# Antibody variants against a domain of cardiac myosin-binding protein C

The target was an Ig-like C2-type domain of human cardiac myosin-binding protein C: PIGLFVMRPQDGEVTVGGSITFSARVAGASLLKPPVVKWFKGKWVDLSSKVGQHLQLHDSYDRASKVYLFELHITDAQPAFTGSYRCEVSTKDKFDCSNFNLTV

The starting binder was an antibody Fv: VH: QVQLVQSGAEVKKPGASVKVSCKASGYTFTTYQIHWVRQAPGQGLEWMGYIYPGNGYTNYHQNFKDRVTMTRDTSISTAYMELSRLRSDDTAVYYCARYLNGGSPNFAFDPWGQGTTVTVSS VL: DIVMSQSPSSLSASVGDRVTITCKSSQSLTSIYNGKNYLAWYQQKPGKSPKLLIYWASNRASGVPDRFSGSGSGTDFTLTISSLQPEDFATYYCQQSYFGTTFGQGTKLEIK

Predicted structure:
Amino acid sequence: PIGLFVMRPQDGEVTVGGSITFSARVAGASLLKPPVVKWFKGKWVDLSSKVGQHLQLHDSYDRASKVYLFELHITDAQPAFTGSYRCEVSTKDKFDCSNFNLTV
Amino acid sequence: QVQLVQSGAEVKKPGASVKVSCKASGYTFTTYQIHWVRQAPGQGLEWMGYIYPGNGYTNYHQNFKDRVTMTRDTSISTAYMELSRLRSDDTAVYYCARYLNGGSPNFAFDPWGQGTTVTVSS
Amino acid sequence: DIVMSQSPSSLSASVGDRVTITCKSSQSLTSIYNGKNYLAWYQQKPGKSPKLLIYWASNRASGVPDRFSGSGSGTDFTLTISSLQPEDFATYYCQQSYFGTTFGQGTKLEIK
Repeated sequence: PIGLFVMRPQDGEVTVGGSITFSARVAGASLLKPPVVKWFKGKWVDLSSKVGQHLQLHDSYDRASKVYLFELHITDAQPAFTGSYRCEVSTKDKFDCSNFNLTV
Repeated sequence: QVQLVQSGAEVKKPGASVKVSCKASGYTFTTYQIHWVRQAPGQGLEWMGYIYPGNGYTNYHQNFKDRVTMTRDTSISTAYMELSRLRSDDTAVYYCARYLNGGSPNFAFDPWGQGTTVTVSS
Repeated sequence: DIVMSQSPSSLSASVGDRVTITCKSSQSLTSIYNGKNYLAWYQQKPGKSPKLLIYWASNRASGVPDRFSGSGSGTDFTLTISSLQPEDFATYYCQQSYFGTTFGQGTKLEIK
């Protein structure tokens, strides 16, 4: 189907204290500006507000392939991080999202 | 204190392999990626690849992907880099470094190991 | 790979001088999340491993003297040593962490 993701984040497992990275790839060839990407835990928790010791967001653009890579880094994982997550991607004209789960 | 301690110097002949170890202490080994960077005599730093110790995932630079293998043993908090089919231009100091993809500082290397000199000569 | 170009390749300066080293990337290193840049600076003394000085282009790492400062954005970055000390003799490297990892070729600083 025609969506925004070239690669969707996959479910993950990590032991307490361990670390995991979730990734999403978005085609950028037809975009004039970078896509807007948001990461959520559950329905409403925007993870940009949780950036800190245990959580970081990273973005990149490979000019050769014209693909954006977005990452959610979870470090020193705690049992409370277990749950459902969502990656939302918006461009000028389109919106898409992808759900995934983390088990700690 | 966070430390990365590497194995000792190696002298090898062309065609052989070398395996360098990097023992981590002072933090939880599985939390951060370990990257390998080499430096030929009088030259700059060359990134080789990384391993994520928690799950063993690796990512190698294209120039090394056919010859390098990065592994780890989480029970002794040690990462390994093995380079095969050595050539004289593989003579370099090989560093491991912790990549901080969380915490502070972040998205940078801190600390680096002390380096392991590998000399390849006939 | 993102190419990182440093300038100058080497320089000599006196104790007390203000020294400026530049680094240019072949594409923007700016994060869409916070507008900061995925750029770090390292100091490497002869026979030693590199030491982190600056991350996020302008943040000093713990223990780094405040005479070291980083600036710039996008593709153009600068490391400045405001009053050069004898212990600052070293080679300096910039490094991008936006897409993969690449280092600049290094700038050797010699003290007169």

Numbering is sequential along each chain, and binder residues are labelled heavy or light. Every structure and every effect on binding came from a computer prediction, and none was measured.

The site lay mostly on the target's β-strands. The light chain's CDR-L1 and CDR-L3 loops covered target Leu57 to Arg63, reached neighbouring Trp39 and Phe70, and clustered hydrogen bonds around Asp59. The heavy chain's CDR-H3 met target Gln56, His58 and His73, while CDR-H1 and CDR-H2 lay near target Ser19. Each variant was made from the working design, meaning the best so far, and compared with it.

## 1. Heavy Thr31Lys + light Tyr38Asn + light Phe99Ile

This variant's predicted grip on the target was far looser than the starting design's. Heavy Thr31 had touched target Thr75 and hydrogen-bonded through its backbone to target Ser19. Light Tyr38 had rested on target His58 and bonded to Asp59, while light Phe99 had covered target Ser60 and Asp62.

The new complex could not be modelled reliably. Losing the aromatic rings may have stripped away too much contact, but no single replacement could be blamed.

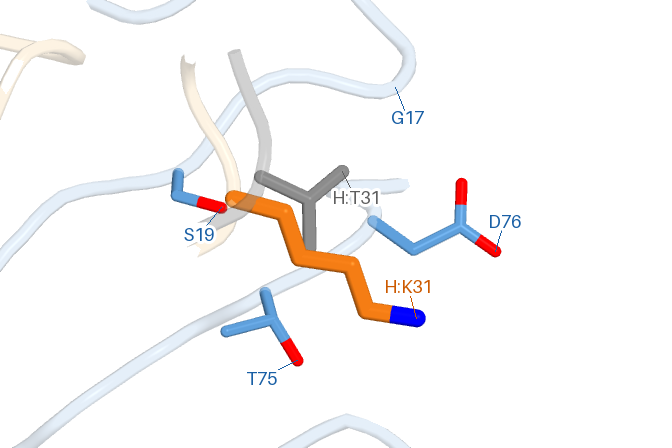
Heavy Thr31Lys is shown with the old side chain in gray, the new one in orange, and target Gly17, Ser19, Thr75 and Asp76 in blue. In every panel, a dashed line is a polar contact in that particular model; the description keeps to bonds found in a majority of the models.

## 2. Heavy Gly102His + heavy Phe107Thr + light Tyr98Ser

Relative to the working design, this combination was predicted to bind far worse. Heavy Gly102 had only grazed target Gln56 and Thr75, but heavy Phe107 had pressed against target Gln56, His58 and His73. Light Tyr98 had lain along target Asp59, Ser60 and Tyr61, hydrogen-bonding to the Tyr61 backbone.

No dependable binding geometry emerged. Threonine and serine probably could not cover what the rings had covered, although the effects were not separated.

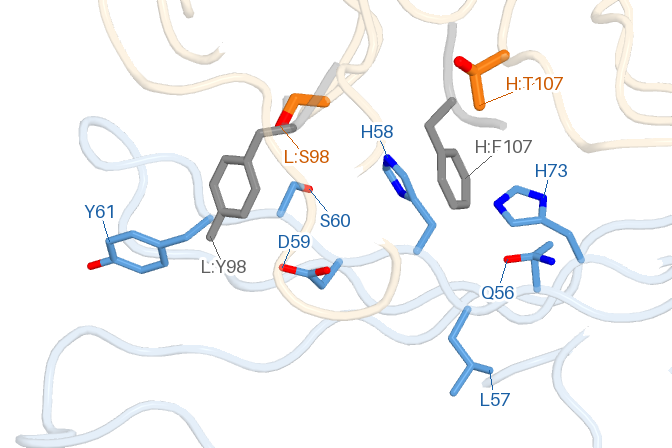
Light Tyr98Ser and heavy Phe107Thr are shown with target Gln56 through Tyr61 and His73.

## 3. Light Tyr98Phe

With light Tyr98Phe, the binder was expected to bind much less strongly. Phenylalanine retained the ring that had lain along target Asp59 to Tyr61, but lacked the hydroxyl that had bonded to the Tyr61 backbone. The variant's placement was uncertain, yet so large a loss from one hydroxyl suggested that this bond helped anchor the loop.

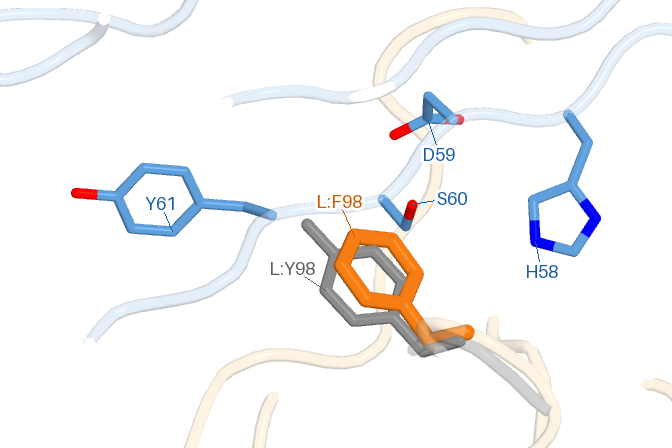
Light Tyr98Phe is shown beside target His58, Asp59, Ser60 and Tyr61.

## 4. Light Tyr98His

For the modelled complex, light Tyr98His was a strongly affinity-reducing change, and it left no trustworthy contacts to inspect. Histidine is aromatic and can form hydrogen bonds, but it is shorter than tyrosine. It probably could not reach the backbone of target Tyr61 from the same position.

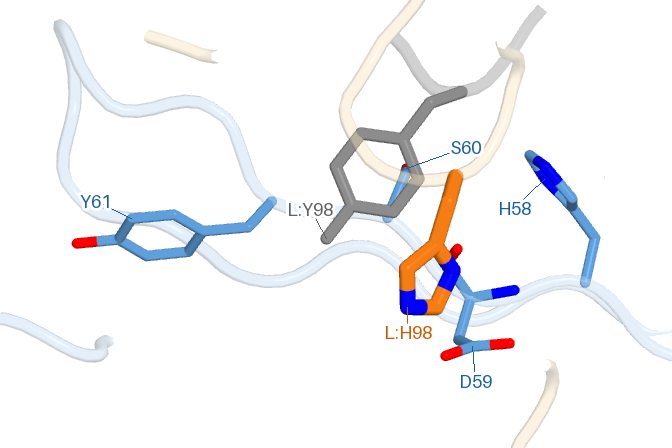
Light Tyr98His appears next to target His58 through Tyr61.

## 5. Light Ile32Thr

The light Ile32Thr variant's computed grip was far looser than before. The isoleucine had leaned against target Asp59 and Phe70, with its backbone hydrogen-bonded to Asp59. Threonine is smaller and more polar, so it plausibly made a poorer partner for the phenyl ring. The prediction gave no firm arrangement against which to check that idea.

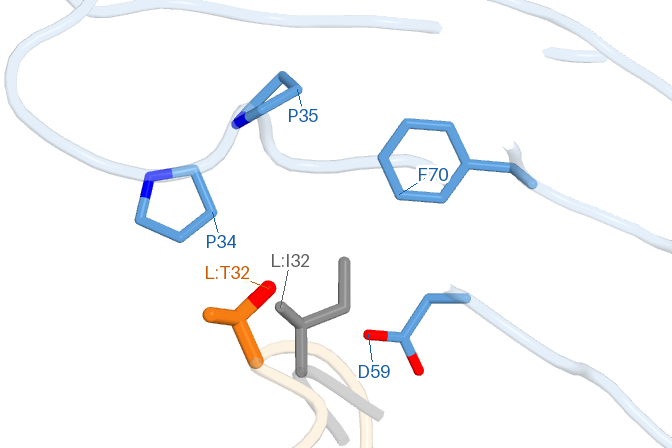
Light Ile32Thr is overlaid on the working design's pose, near target Pro34, Pro35, Asp59 and Phe70.

## 6. Heavy Asn101Gln + heavy Phe107Tyr + light Ser31Arg

Compared with the working design, this variant was predicted to bind far worse. Heavy Asn101 had touched and hydrogen-bonded to target His73, heavy Phe107 had covered target Gln56, His58 and His73, and light Ser31 had bonded to target Asp59.

Every replacement added bulk, so crowding may have outweighed any attraction between arginine and aspartate. Without a credible model of the complex, the cause remained open.

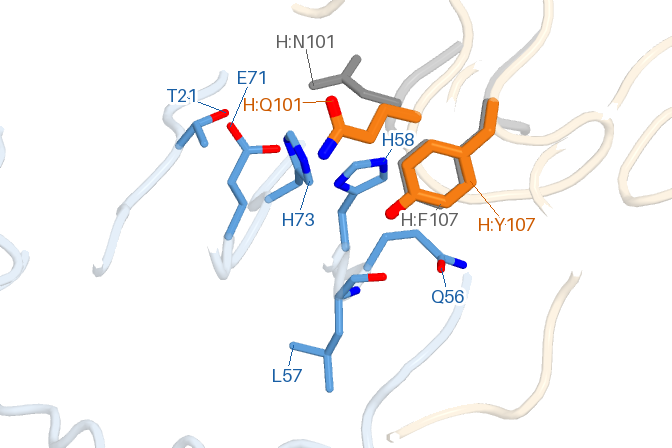
Heavy Asn101Gln and heavy Phe107Tyr are superimposed on the working design's pose, near target Gln56, His58, Glu71 and His73.

## 7. Heavy Tyr32Gln

Given heavy Tyr32Gln, the binder was expected to hold the target much less strongly. Both the old and new side chains only brushed target Thr75. Nearby, heavy Thr31 lost its contact with that threonine, while heavy Tyr52 gained a hydrogen bond to the backbone of target Ser19. These small shifts did not explain so large a drop, though the ring may have supported the shape of CDR-H1.

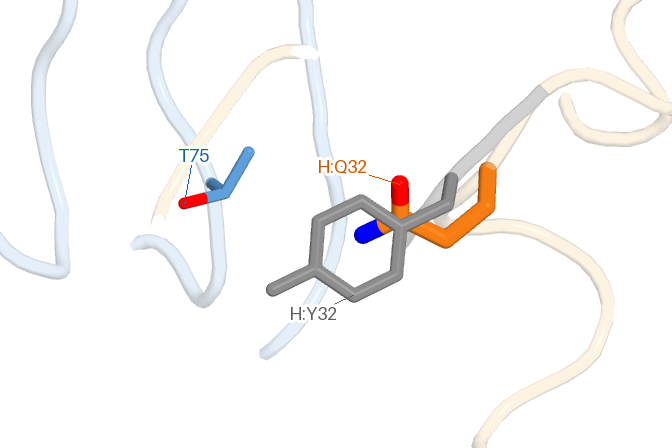
Heavy Tyr32Gln is shown with target Thr75.

## 8. Light Ser97Phe

Light Ser97Phe was a change that sharply reduced predicted affinity. The serine had hydrogen-bonded to target His58 through its backbone, which phenylalanine could in principle also do, so that contact did not explain the result. The variant could not be placed with confidence. Perhaps the large ring disturbed the antibody's own loop packing.

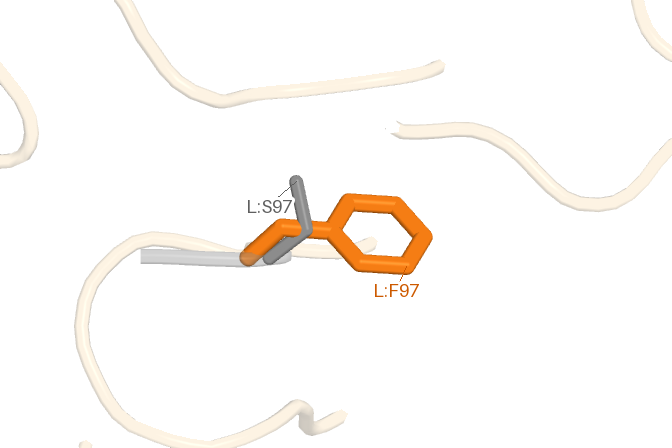
Light Ser97Phe is overlaid on the working design's pose, with no target residue close enough to be drawn.

## 9. Heavy Tyr52Trp + light Thr30Ile + light Tyr98Leu

This variant's modelled hold on the target was far looser, and its orientation was unresolved. Heavy Tyr52 had rested against target Ser19, and light Thr30 had skimmed target Asp59. Leucine at light 98 removed both the ring and the hydroxyl that had engaged target Tyr61. Given variants 3 and 4, that was a likely contributor, although it was not isolated.

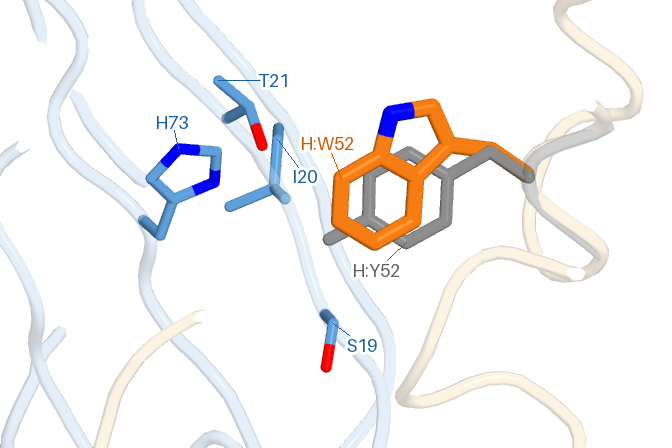
Heavy Tyr52Trp is superimposed on the working design's pose, beside target Ser19, Ile20, Thr21 and His73.

## 10. Light Tyr98Ala

Relative to the working design, light Tyr98Ala was computed to bind far worse, with no convincing bound structure. A methyl group could hardly span target Asp59 to Tyr61 and offered no hydrogen bond. Together with phenylalanine and histidine, alanine suggested that this position needed a hydroxyl held at the full reach of a tyrosine ring.

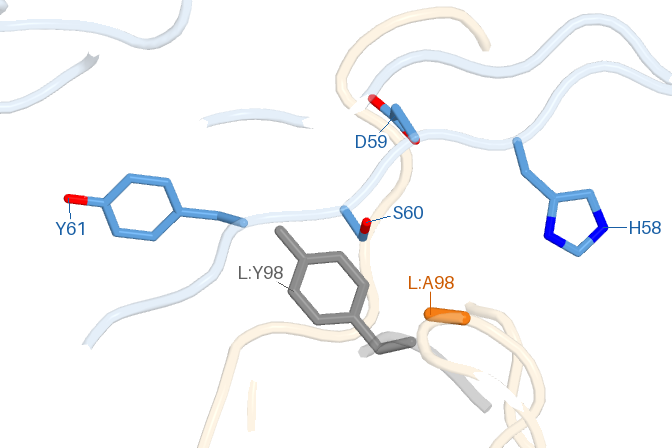
Light Tyr98Ala is shown alongside target His58, Asp59, Ser60 and Tyr61.

## 11. Light Tyr33Thr

Carrying light Tyr33Thr, the binder was predicted to bind much less strongly. The tyrosine had hydrogen-bonded to target Trp39 and nestled against Leu57, His58, Asp59 and Phe70. The new contacts could not be established. Threonine also has a hydroxyl, but it was probably too short to reach the tryptophan or fill the space left by the ring.

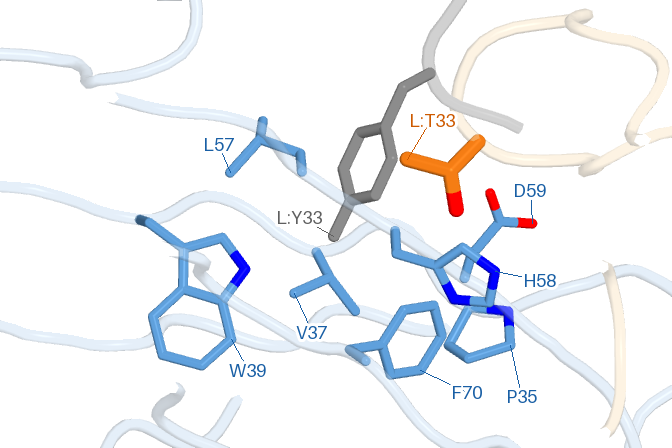
Light Tyr33Thr is overlaid on the working design's pose, among target Trp39, Leu57, His58, Asp59 and Phe70.

## 12. Light Gln27Tyr

In the computed complex, light Gln27Tyr was a strongly affinity-reducing replacement. The glutamine had lain against target Arg63 and hydrogen-bonded to the backbone of target Tyr61. A rigid ring may have been unable to reproduce the geometry of that flexible amide, though the model was too uncertain to show this. The starting sequence remained the working design.

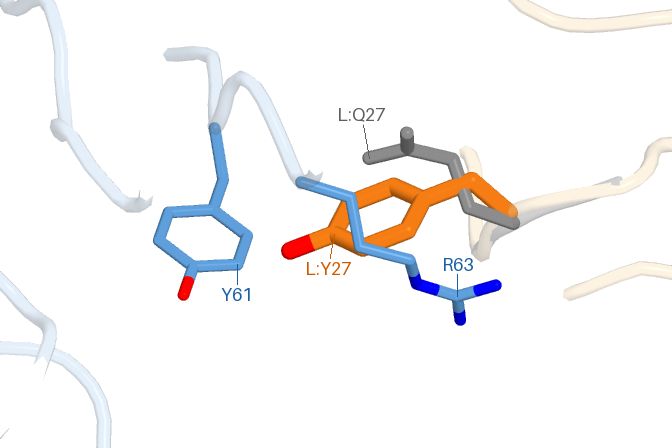
Light Gln27Tyr is superimposed on the working design's pose, near target Tyr61 and Arg63.

## 13. Light Ile32Leu

The light Ile32Leu variant's predicted grip was tighter than before. Leucine kept the backbone hydrogen bond to target Asp59 and the contacts with Asp59 and Phe70, and it also reached target Pro34 and Tyr68.

Leucine has the same atoms as isoleucine but branches farther from the backbone, which apparently suited this largely nonpolar patch. Threonine, in variant 5, had offered less reach and less nonpolar surface. Light Leu32 entered the working design.

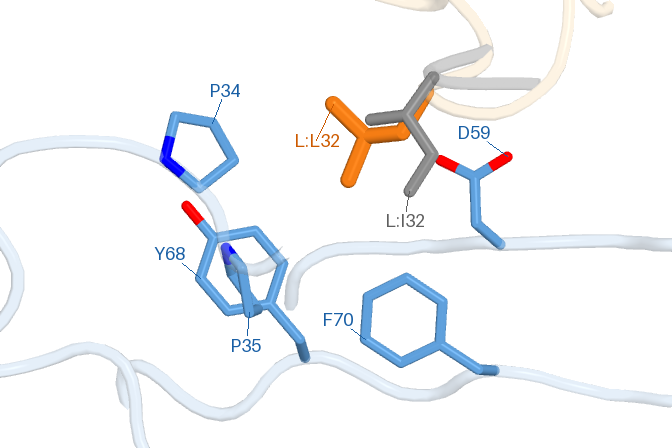
Light Ile32Leu is shown with target Pro34, Pro35, Asp59, Tyr68 and Phe70.

## 14. Heavy Thr31Val + light Ser28Trp + light Tyr33Gly

Against the updated working design, this combination was predicted to bind far worse. Heavy Thr31 had touched target Thr75 and Asp76 and bonded through its backbone to Ser19, while light Ser28 had made only glancing contact with target Arg63. Glycine at light 33 deleted the side chain that had engaged target Trp39, Leu57 to Asp59 and Phe70.

No reliable complex was obtained. Variant 11 made the missing tyrosine a plausible cause, without clearing the other replacements. None was kept.

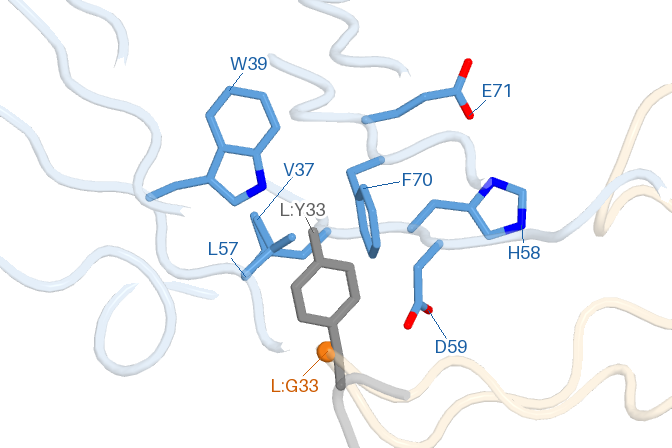
Light Tyr33Gly is shown among target Val37, Trp39, Leu57, His58, Asp59 and Phe70.

## 15. Heavy Asn101Ile

With heavy Asn101Ile, the binder was expected to bind more strongly. Isoleucine gave up the hydrogen bond to target His73 but stayed against that ring, added contact with target Gln56, and bonded through its backbone to target Thr75.

Elsewhere, hydrogen bonds appeared between the backbones of heavy Gly102 and target Gln53, between heavy Asn106 and target Gln56, and between light Tyr33 and the backbone of target Val37. Light Tyr33 lost its packing against target Trp39 but kept the hydrogen bond.

A polar side chain must shed water to bind, so its hydrogen bond can yield little net gain. Nonpolar contact may have been worth more here, or the loop may have settled more favorably. Heavy Ile101 was carried forward.

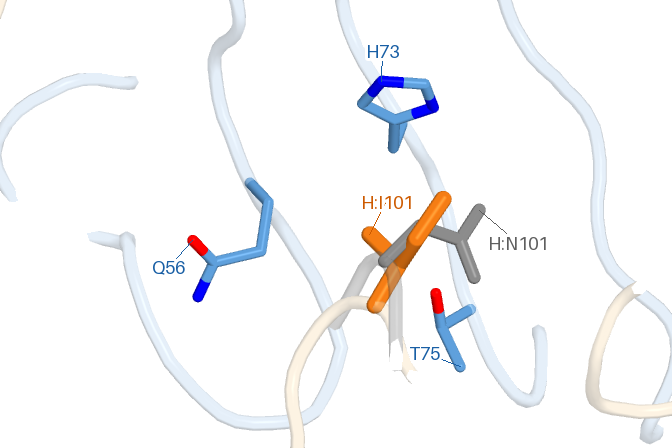
Heavy Asn101Ile is shown beside target Gln56, His73 and Thr75.

## 16. Heavy Thr31Ser + heavy Asn106Pro + light Thr30Ile

For the modelled complex, this combination was an affinity-enhancing change. Heavy Ser31 did what threonine had done, hydrogen-bonding to the backbone of target Gly17, bonding through its own backbone to target Ser19, and touching Asp76. Heavy Pro106 lost the asparagine's bond to target Gln56 and merely grazed it. Light Ile30, like the threonine before it, scarcely met target Asp59.

Heavy Gly103 gained a backbone-to-backbone hydrogen bond with target Gly52, and light Tyr33 again rested against target Trp39. Meanwhile, the bonds from heavy Ile101 to target Thr75 and from heavy Gly102 to target Gln53 disappeared, as did the contact between heavy Phe107 and target His73.

These exchanges did not clearly explain the gain. Proline may have stiffened CDR-H3 in a suitable shape, but no replacement was tested alone. Light Thr30Ile had also appeared in variant 9, showing that a poorly ranked combination need not rule out each of its members. All three were kept.

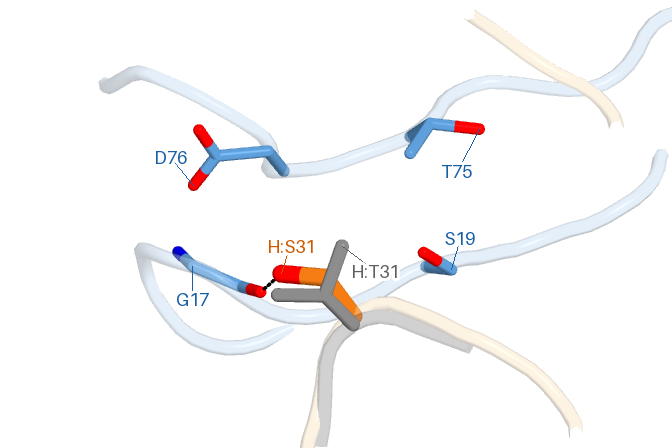
Heavy Thr31Ser is shown with target Gly17, Ser19, Thr75 and Asp76.

## What the target wanted from a binder

The best design overall was variant 16, predicted to bind far better than the start. It carried heavy Thr31Ser + heavy Asn101Ile + heavy Asn106Pro + light Thr30Ile + light Ile32Leu.

Its sequence was: VH: QVQLVQSGAEVKKPGASVKVSCKASGYTFTSYQIHWVRQAPGQGLEWMGYIYPGNGYTNYHQNFKDRVTMTRDTSISTAYMELSRLRSDDTAVYYCARYLIGGSPPFAFDPWGQGTTVTVSS VL: DIVMSQSPSSLSASVGDRVTITCKSSQSLISLYNGKNYLAWYQQKPGKSPKLLIYWASNRASGVPDRFSGSGSGTDFTLTISSLQPEDFATYYCQQSYFGTTFGQGTKLEIK

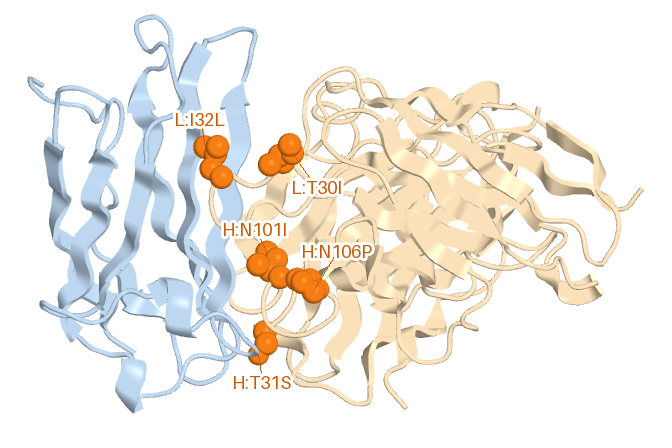
The whole final complex is shown with the target in pale blue, the binder in pale orange, and the side chains that differ from the start as orange spheres.

The predictions favored a light chain that combined broad contact with well-placed hydrogen bonds along target Leu57 to Arg63. Single replacements supported tyrosine at light 33 and 98, glutamine at light 27, serine over a bulky ring at light 97, and leucine at light 32 against target Pro34, Tyr68 and Phe70. Light Ser31 and Tyr38 bonded to target Asp59, and light Phe99 covered target Ser60 and Asp62, but these were replaced only in combinations, so their individual importance was less certain.

On the heavy chain, the predictions favored nonpolar isoleucine at 101, against target Gln56 and His73, and tyrosine at 32, which finally rested on target Thr75. The best design also retained heavy Phe107 against target Gln56 and His58, and heavy Tyr52 against target Ser19. Heavy Ser31, heavy Pro106 and light Ile30 were favored only as a group.

The changes to avoid, on these predictions, were shortening the interface tyrosines, removing the hydroxyl of light Tyr98, making light 32 small and polar, and putting large rings at light 27 or 97.